Mutating a nanobody against an Enterobacterales integrase DNA-binding domain-containing protein

A lysine on one of the target's helices is the most distinctive residue of this site: it is charged, yet the starting nanobody surrounds it with hydrophobic side chains. The target is an integrase DNA-binding domain-containing protein from Enterobacterales, and the sequence here may be just one domain of it.

Target sequence: MPLNARQIETAKPQDKEYKLTDGAGLYLLIKPNRAKYWRLKYRVAGKEKKLSIGVYPDISLAEARLKREEARKIVATGGDPSER

Starting nanobody (VHH): EVQLVESGGGLVQPGGSLRLSCAASGRLFSLFNLAWYRQAPGKGRELVAGITSSGRTAYADSVKGRFTISRDNAKNTLYLQMNSLRPEDTAVYYCAAQLFYSEPGEVFAEGSMNYWGQGTLVTVSS

Predicted structure:
Amino acid sequence: MPLNARQIETAKPQDKEYKLTDGAGLYLLIKPNRAKYWRLKYRVAGKEKKLSIGVYPDISLAEARLKREEARKIVATGGDPSER
Amino acid sequence: EVQLVESGGGLVQPGGSLRLSCAASGRLFSLFNLAWYRQAPGKGRELVAGITSSGRTAYADSVKGRFTISRDNAKNTLYLQMNSLRPEDTAVYYCAAQLFYSEPGEVFAEGSMNYWGQGTLVTVSS
Repeated sequence: MPLNARQIETAKPQDKEYKLTDGAGLYLLIKPNRAKYWRLKYRVAGKEKKLSIGVYPDISLAEARLKREEARKIVATGGDPSER
Repeated sequence: EVQLVESGGGLVQPGGSLRLSCAASGRLFSLFNLAWYRQAPGKGRELVAGITSSGRTAYADSVKGRFTISRDNAKNTLYLQMNSLRPEDTAVYYCAAQLFYSEPGEVFAEGSMNYWGQGTLVTVSS
């Protein structure tokens, strides 16, 4: 299920970090110290990799989704967005 | 296709001012972290100033108080206002853009820049 702004705003820190998933590999990592990081999980050559997109709220949900789509285009052409 | 084109370089006397511009093509400008780098003859390329997509800035110690980085997302343009120029500011100035990075500490790291301009020469001399 895609995220919405209300879910992000009401997310509380827990004893361990946890994820709120938006889809297509994009998730928000909630740290115990209240930090919220956008990450993108993707696969290249059979290996799973993670890409840092930015920090919520500096990077909005809408902006994180746009960055996901650019990364997905690079992967679709055989590239690795972490090596750009 | 992202392209970055610098302009505004030239010859200026010590104490003078120049304003550099970097025009960007494409739809993604507002998402970039942007930076100015410079490379003096015989030296490595160094960060001068950076500005994130959210507008936060960072400056090299050597230019603080003299240089101001800014961006205009409506015009797809990055600026560097350079005041109180010194001979040691003589260098080729490069515009660079970052969309992705692997670690949070790589913001404005040279190796994490995804796109580079061709450079514009600034010469500060009597």

All structures here are computed, and every verdict on binding is a prediction from a modelled interface, not a measurement. Numbering runs sequentially along each chain and follows no antibody scheme.

At the start, the binder's L28 and L31 in CDR1 and L99 in CDR3 lie against the target helix carrying E63, L66, K67 and E70. Binder F100 reaches between that helix and the strand holding L51 and I53, and binder Y101 pairs its backbone with target S52. In CDR2, R56 forms a salt bridge with target D58, while N114 in CDR3 meets target R84. All mutations are in the binder.

Candidate 1. With L to Q at position 31 and G to D at position 111, predicted affinity falls relative to the start. L31 rests on target E63, L66 and K67, while G111 in CDR3 only grazes target R84. The mutant has no reliable pose, so its contacts are unknown. A polar amide may cover the helix less well than leucine, but either mutation could be responsible.

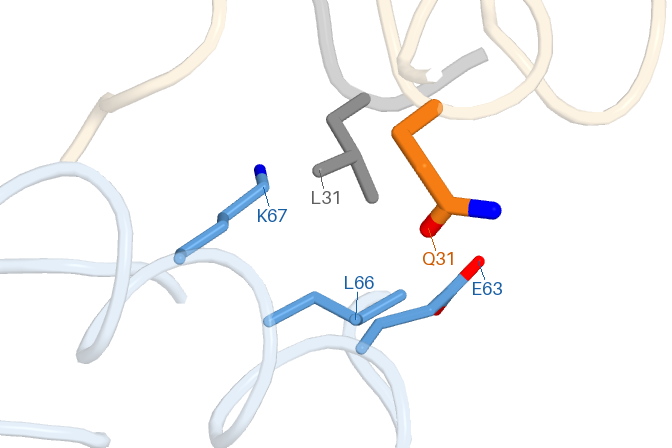
L to Q at position 31 beside target E63, L66 and K67, with the old side chain gray, the new one orange and target residues blue. In every panel, a dashed line is a polar contact in that particular model; the text follows the consensus of the predictions, so the two can differ.

Candidate 2. A to N at position 58 and S to D at position 102 leave predicted affinity about the same. Position 58 in CDR2 makes no lasting contact with either side chain. In CDR3, S102 brushes target S52 and S82, whereas D102 makes a backbone hydrogen bond to S52, and binder Y101 gains packing on target G54. These additions bring no clear benefit, and the starting design stays.

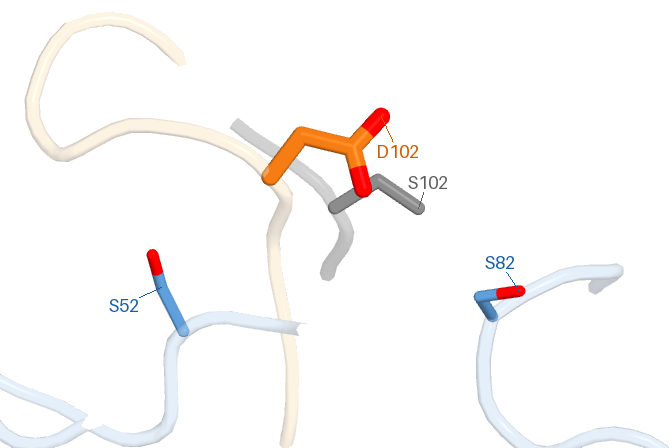
S to D at position 102, with target S52 and S82.

Candidate 3. After S to D at position 53 and N to F at position 114, the modelled interaction is essentially unchanged. S53 in CDR2 hardly reaches target I59, while D53 packs against it and forms a salt bridge with target K67. F114 gives up the hydrogen bond to the backbone of target R84 and lies against I74, E83 and R84. Binder L31 adds a backbone hydrogen bond to K67. Gains and losses may cancel, and neither mutation is kept.

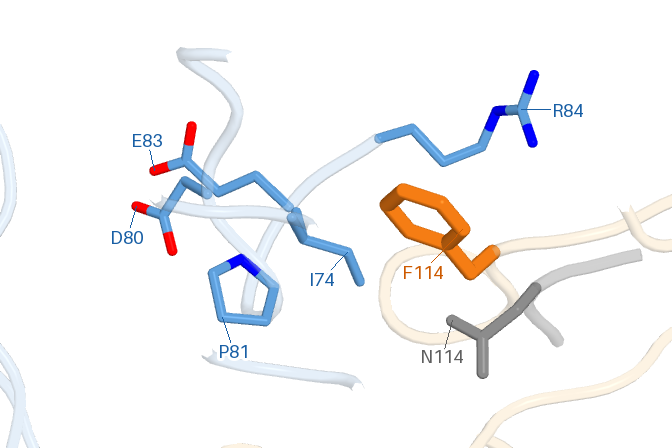
N to F at position 114, with target I74, D80, P81, E83 and R84.

Candidate 4. N to D at position 114, alone, makes no appreciable difference to predicted affinity. Asparagine packs on target R84 and hydrogen bonds to its backbone, while aspartate forms a salt bridge with it. This looks like an even exchange of polar contacts, and it is not adopted here.

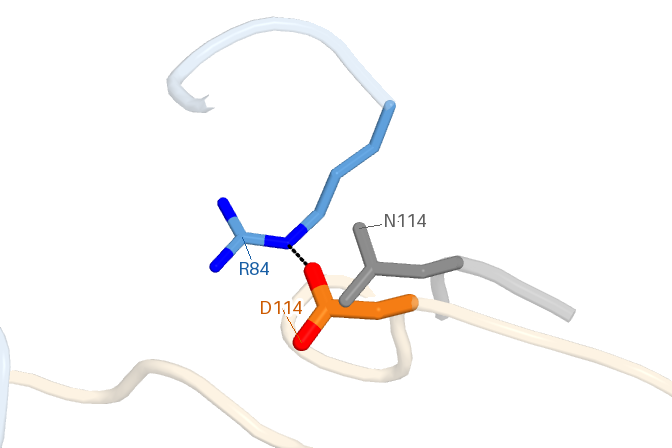
N to D at position 114, with target R84.

Candidate 5. Carrying S to I at position 102 and E to D at position 103, the nanobody is expected to bind about as well as the start. I102 turns glancing contacts into a backbone hydrogen bond to target S52 and packing on target S82. Either acid at CDR3 position 103 only skims S52. The added hydrophobic bulk brings no evident gain in this pair, which is set aside.

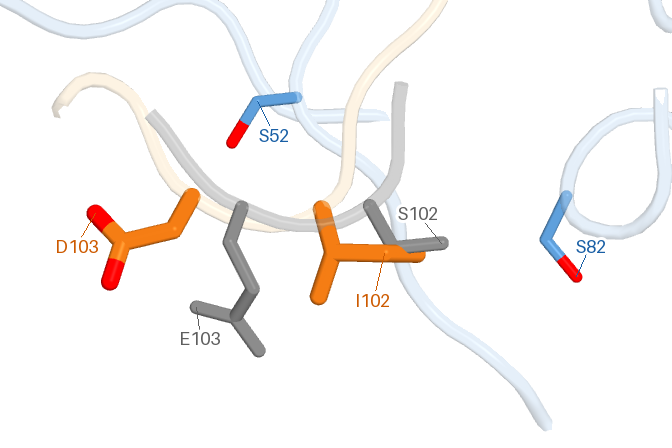
S to I at position 102 and E to D at position 103, with target S52 and S82.

Candidate 6. S to A at position 53 and P to V at position 104 weaken the modelled interaction. Both original residues are peripheral, with S53 just reaching target I59 and P104 in CDR3 just reaching target R39 and S52. The mutant cannot be placed with confidence. Such light contacts do not explain the loss, though replacing a proline could alter the loop's shape.

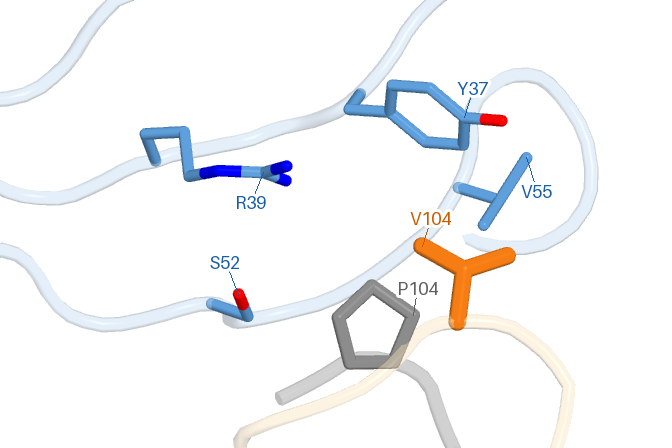
P to V at position 104, with target Y37, R39, S52 and V55.

Candidate 7. With F to K at position 100 and E to Q at position 103, the design is expected to be a weaker binder. F100 sits among target L51, I53, K67, E70, A71 and P81, whereas E103 hardly meets target S52. No dependable pose emerges for the mutant. Putting a charge in the ring's largely nonpolar pocket is the likelier cause, although the pair does not isolate it.

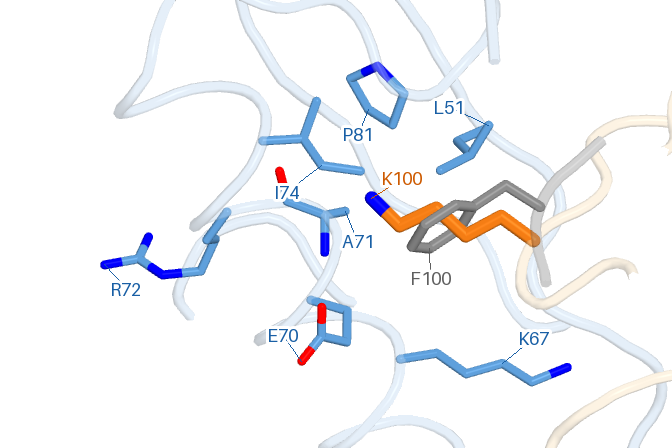
F to K at position 100, laid onto the earlier design's pose, with target L51, K67, E70, A71, R72, I74 and P81.

Candidate 8. R to H at position 56 leaves predicted affinity level. The arginine's salt bridge with target D58 disappears, and the shorter, mostly neutral histidine finds no stable contact. That bridge seems to contribute little, perhaps because water competes for both charges. R56 stays.

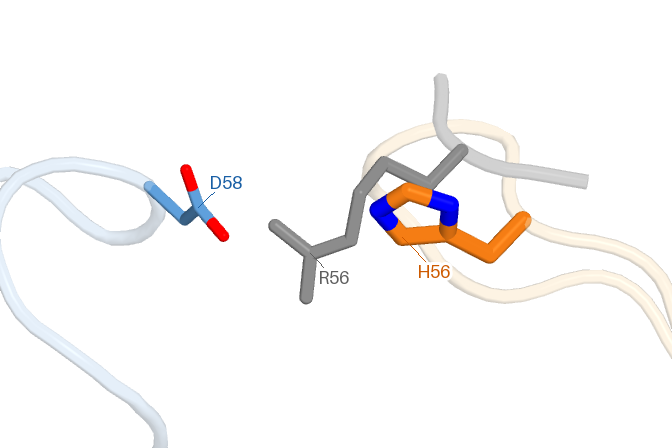
R to H at position 56, with target D58.

Candidate 9. On mutating L to D at position 31 and E to H at position 103, predicted affinity falls. The leucine that covers target E63, L66 and K67 is gone, as is the glutamate that grazes target S52, and the new pose is uncertain. Aspartate offers little nonpolar surface and may be repelled by E63. This agrees with candidate 1, though both include a second mutation.

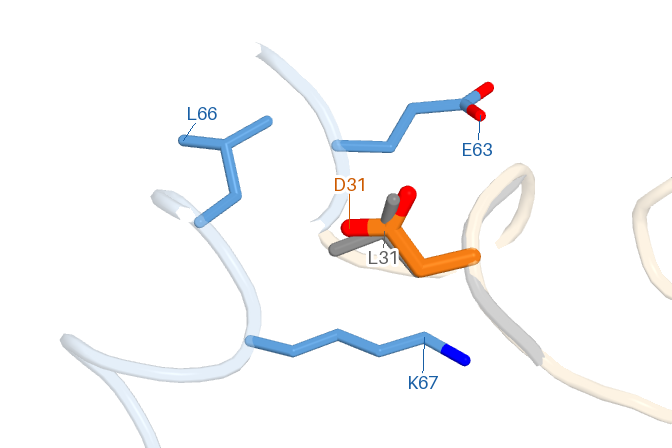
L to D at position 31, laid onto the earlier design's pose, with target E63, L66 and K67.

Candidate 10. With R to K at position 56, the modelled interaction holds steady. Lysine preserves the positive charge and the salt bridge with target D58. Arginine, lysine and histidine all fare alike, so the position appears tolerant, and the start remains the best design so far.

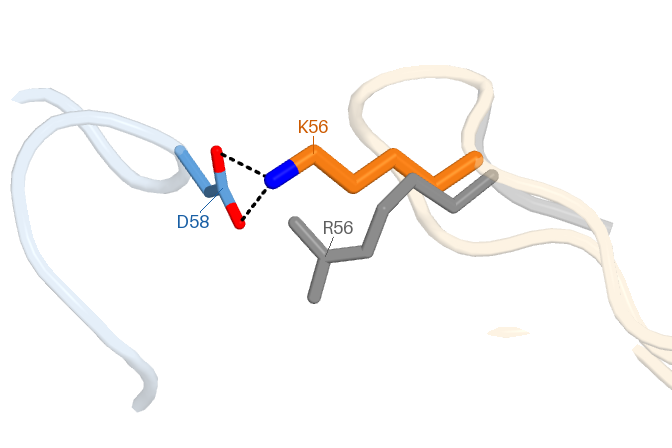
R to K at position 56, with target D58.

Candidate 11. Combining R to K at position 56 with L to D at position 99 lowers predicted affinity. Beforehand, R56 pairs with target D58 and L99 leans on target K67 and E70; afterwards there is no trustworthy pose. Because K56 alone is neutral, the evidence points to D99. It probably loses packing on the carbon stems of those side chains while bringing a negative charge close to E70.

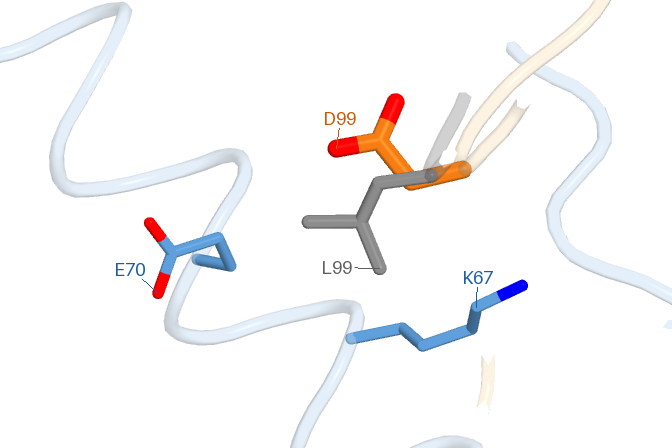
L to D at position 99, with target K67 and E70.

Candidate 12. With F to E at position 100 and P to K at position 104, the modelled interaction gets weaker. The mutant, whose placement is unresolved, lacks both the ring that contacts target L51, I53, A71 and P81 and the proline near target R39 and S52. Charges of both signs at position 100 now accompany a loss. This suggests a need for nonpolar bulk, although K104 may share the blame.

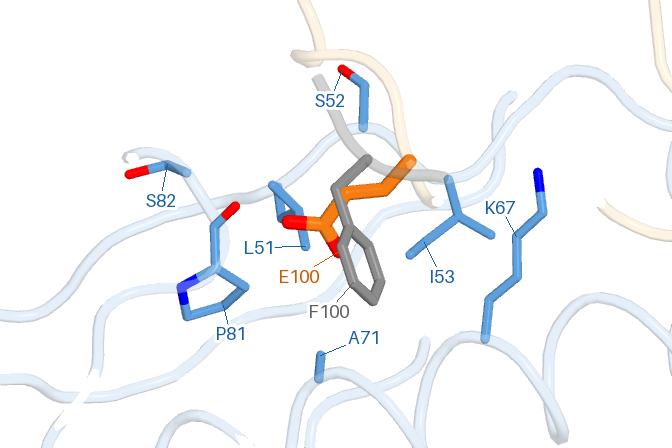
F to E at position 100, laid onto the earlier design's pose, with target L51, S52, I53, K67, A71, P81 and S82.

Candidate 13. With P to N at position 104 and N to D at position 114, predicted affinity rises sharply. N104 loses proline's faint contact with target R39 and S52, and D114 forms the salt bridge with target R84. Binder F100 and Y101 both gain backbone hydrogen bonds to R84, and Y101 also packs on target G54. Since D114 alone is neutral, N104 seems to matter in this setting, perhaps by letting CDR3 settle differently around R84. This becomes the best design so far, and both mutations carry forward.

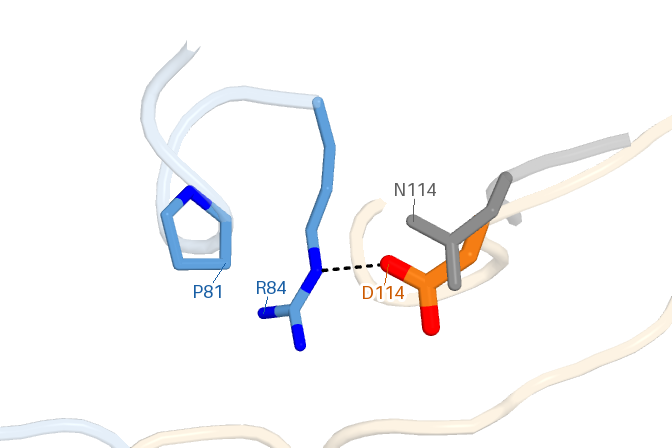
N to D at position 114, with target P81 and R84.

Candidate 14. V to L at position 107 and G to S at position 111 give what is expected to be a much weaker binder than candidate 13. Within CDR3, position 107 has no persistent target contact and position 111 only brushes target R84, both before and after. Elsewhere, binder S102 loses a backbone hydrogen bond to target S52. The direct contacts do not explain so large a drop, which may reflect a change in loop shape. Both mutations are dropped.

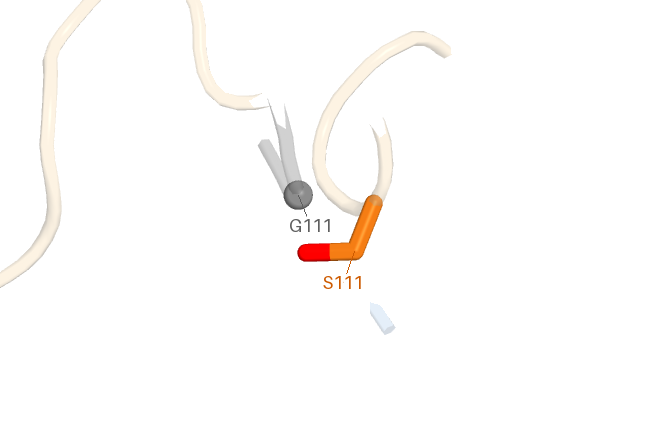
G to S at position 111, with no target residue close enough to be drawn.

Candidate 15. After L to V at position 28 and L to N at position 99, predicted affinity falls steeply. In the best design so far, L28 touches target E70, while L99 packs on K67 and E70 and makes a backbone hydrogen bond to K67. The mutant has no convincing pose. Shortening one leucine and making the other polar plausibly strips nonpolar cover from the helix, though their shares cannot be separated.

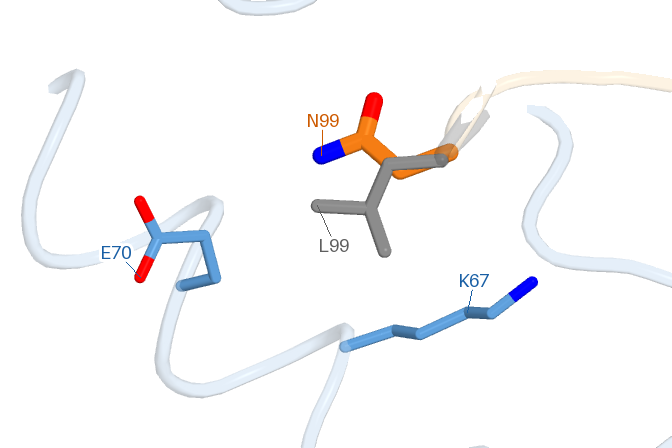
L to N at position 99, laid onto the earlier design's pose, with target K67 and E70.

Candidate 16. L to I at position 28 and N to P at position 104 strengthen the modelled interaction. I28 lies on target E70 as leucine does, and the restored proline packs on target V55, where N104 has no steady contact. Binder Y101 shifts its backbone pairing from target S52 to I53 and G54 and adds a hydrogen bond to the backbone of V55. It loses its bond to target R84, and binder F100 loses contact with target P81. The new strand pairing may outweigh those losses, but neither mutation can be credited alone, and the preference at position 104 seems to depend on context. This is now the best design so far, carrying I28 and D114 with P104 back in place.

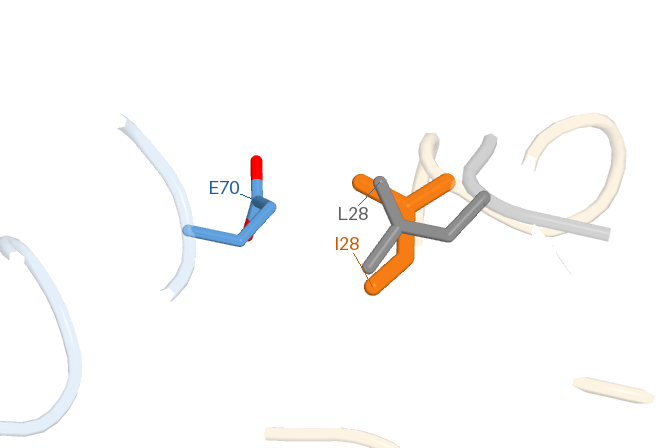
L to I at position 28, with target E70.

Candidate 17. With L to W at position 31 and Y to W at position 101, the modelled interaction gets far weaker than in candidate 16. L31 fits against target E63, L66 and K67, while Y101 hydrogen bonds along the target strand and packs on G54, V55 and I59. The mutant cannot be positioned reliably. Tryptophan may be too bulky at either place, and it lacks tyrosine's hydroxyl, the likely partner of the V55 backbone.

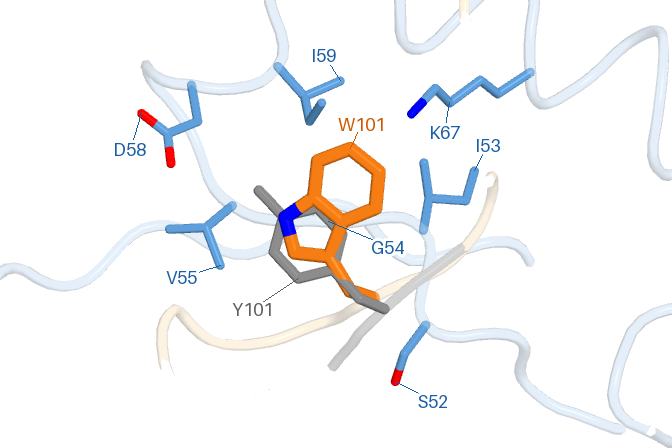
Y to W at position 101, laid onto the earlier design's pose, with target S52, I53, G54, V55, D58, I59 and K67.

Candidate 18. V to L at position 107, by itself, lowers predicted affinity. Valine makes no regular target contact, and leucine only just reaches target D58. Binder S54 gains a backbone hydrogen bond to target E63, but binder L31 loses its packing on K67. The cost therefore looks indirect, perhaps a shift in how the nanobody sits, and it may account for part of the loss in candidate 14. V107 stays.

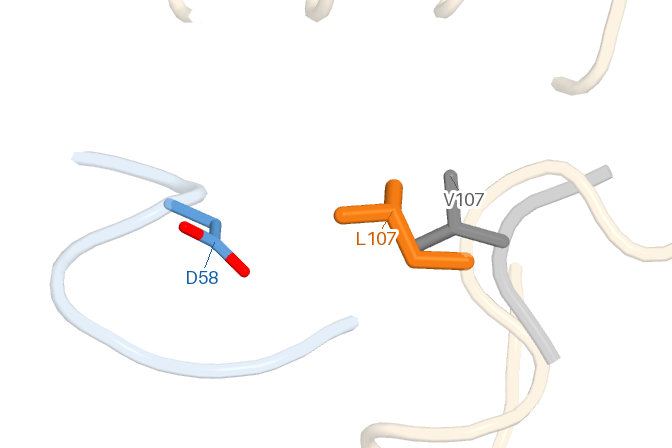
V to L at position 107, with target D58.

Candidate 19. With S to G at position 102, the nanobody is expected to be a stronger binder than candidate 16. Serine's hydrogen bond to target S52 is lost, and glycine only skims target Y37, S52 and V55, so these contacts do not explain the gain. Glycine may allow a backbone shape beside Y101 that is less accessible to serine, or to the aspartate and isoleucine tried earlier. The mutation is kept.

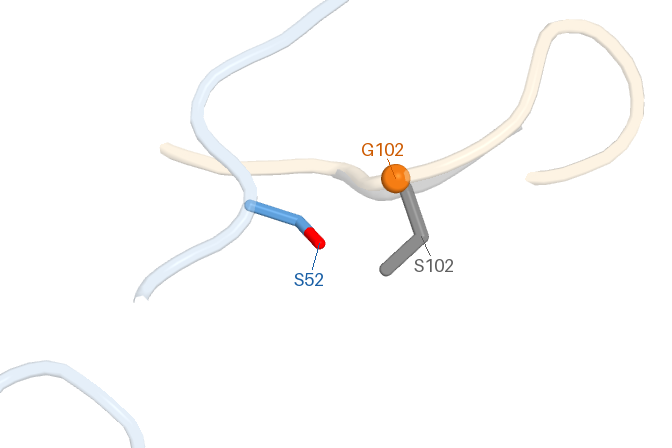
S to G at position 102, with target S52.

Candidate 19 is the best design overall, with a confidently modelled interface and a predicted affinity far above the start. Its net mutations are L to I at position 28, S to G at position 102 and N to D at position 114.

Final sequence: EVQLVESGGGLVQPGGSLRLSCAASGRIFSLFNLAWYRQAPGKGRELVAGITSSGRTAYADSVKGRFTISRDNAKNTLYLQMNSLRPEDTAVYYCAAQLFYGEPGEVFAEGSMDYWGQGTLVTVSS

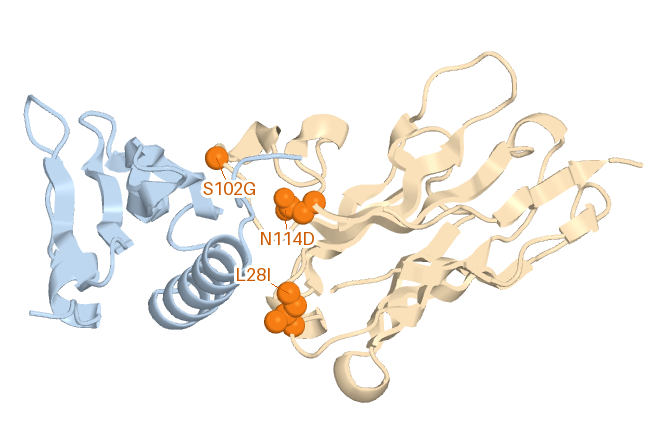
The whole final complex, with the target pale blue, the binder pale orange and the side chains that differ from the start as orange spheres.

Against this target, the predictions favor a nonpolar core, even though the helix it covers is rich in charged residues. Binder F100 supplies a ring among target L51, I53, K67, A71 and P81. Medium aliphatic side chains at binder positions 28, 31 and 99 cover target L66, K67 and E70. Along the target strand, the favored arrangement is a tyrosine at 101 paired with the backbone of I53 and G54, followed by glycine at 102, with binder E103 hydrogen bonded to target Y37 and P104 resting on V55.

At the edge, the predictions favor aspartate at 114 facing target R84, though its benefit appears only alongside other mutations. The salt bridge from position 56 to target D58 seems dispensable, at least in the starting design. The predictions argue against leucine in place of V107 and against aspartate at 99. On the less certain evidence of paired mutations, they also disfavor a charge at 100, polar side chains at 31 or 99, and tryptophan at 31 and 101 together.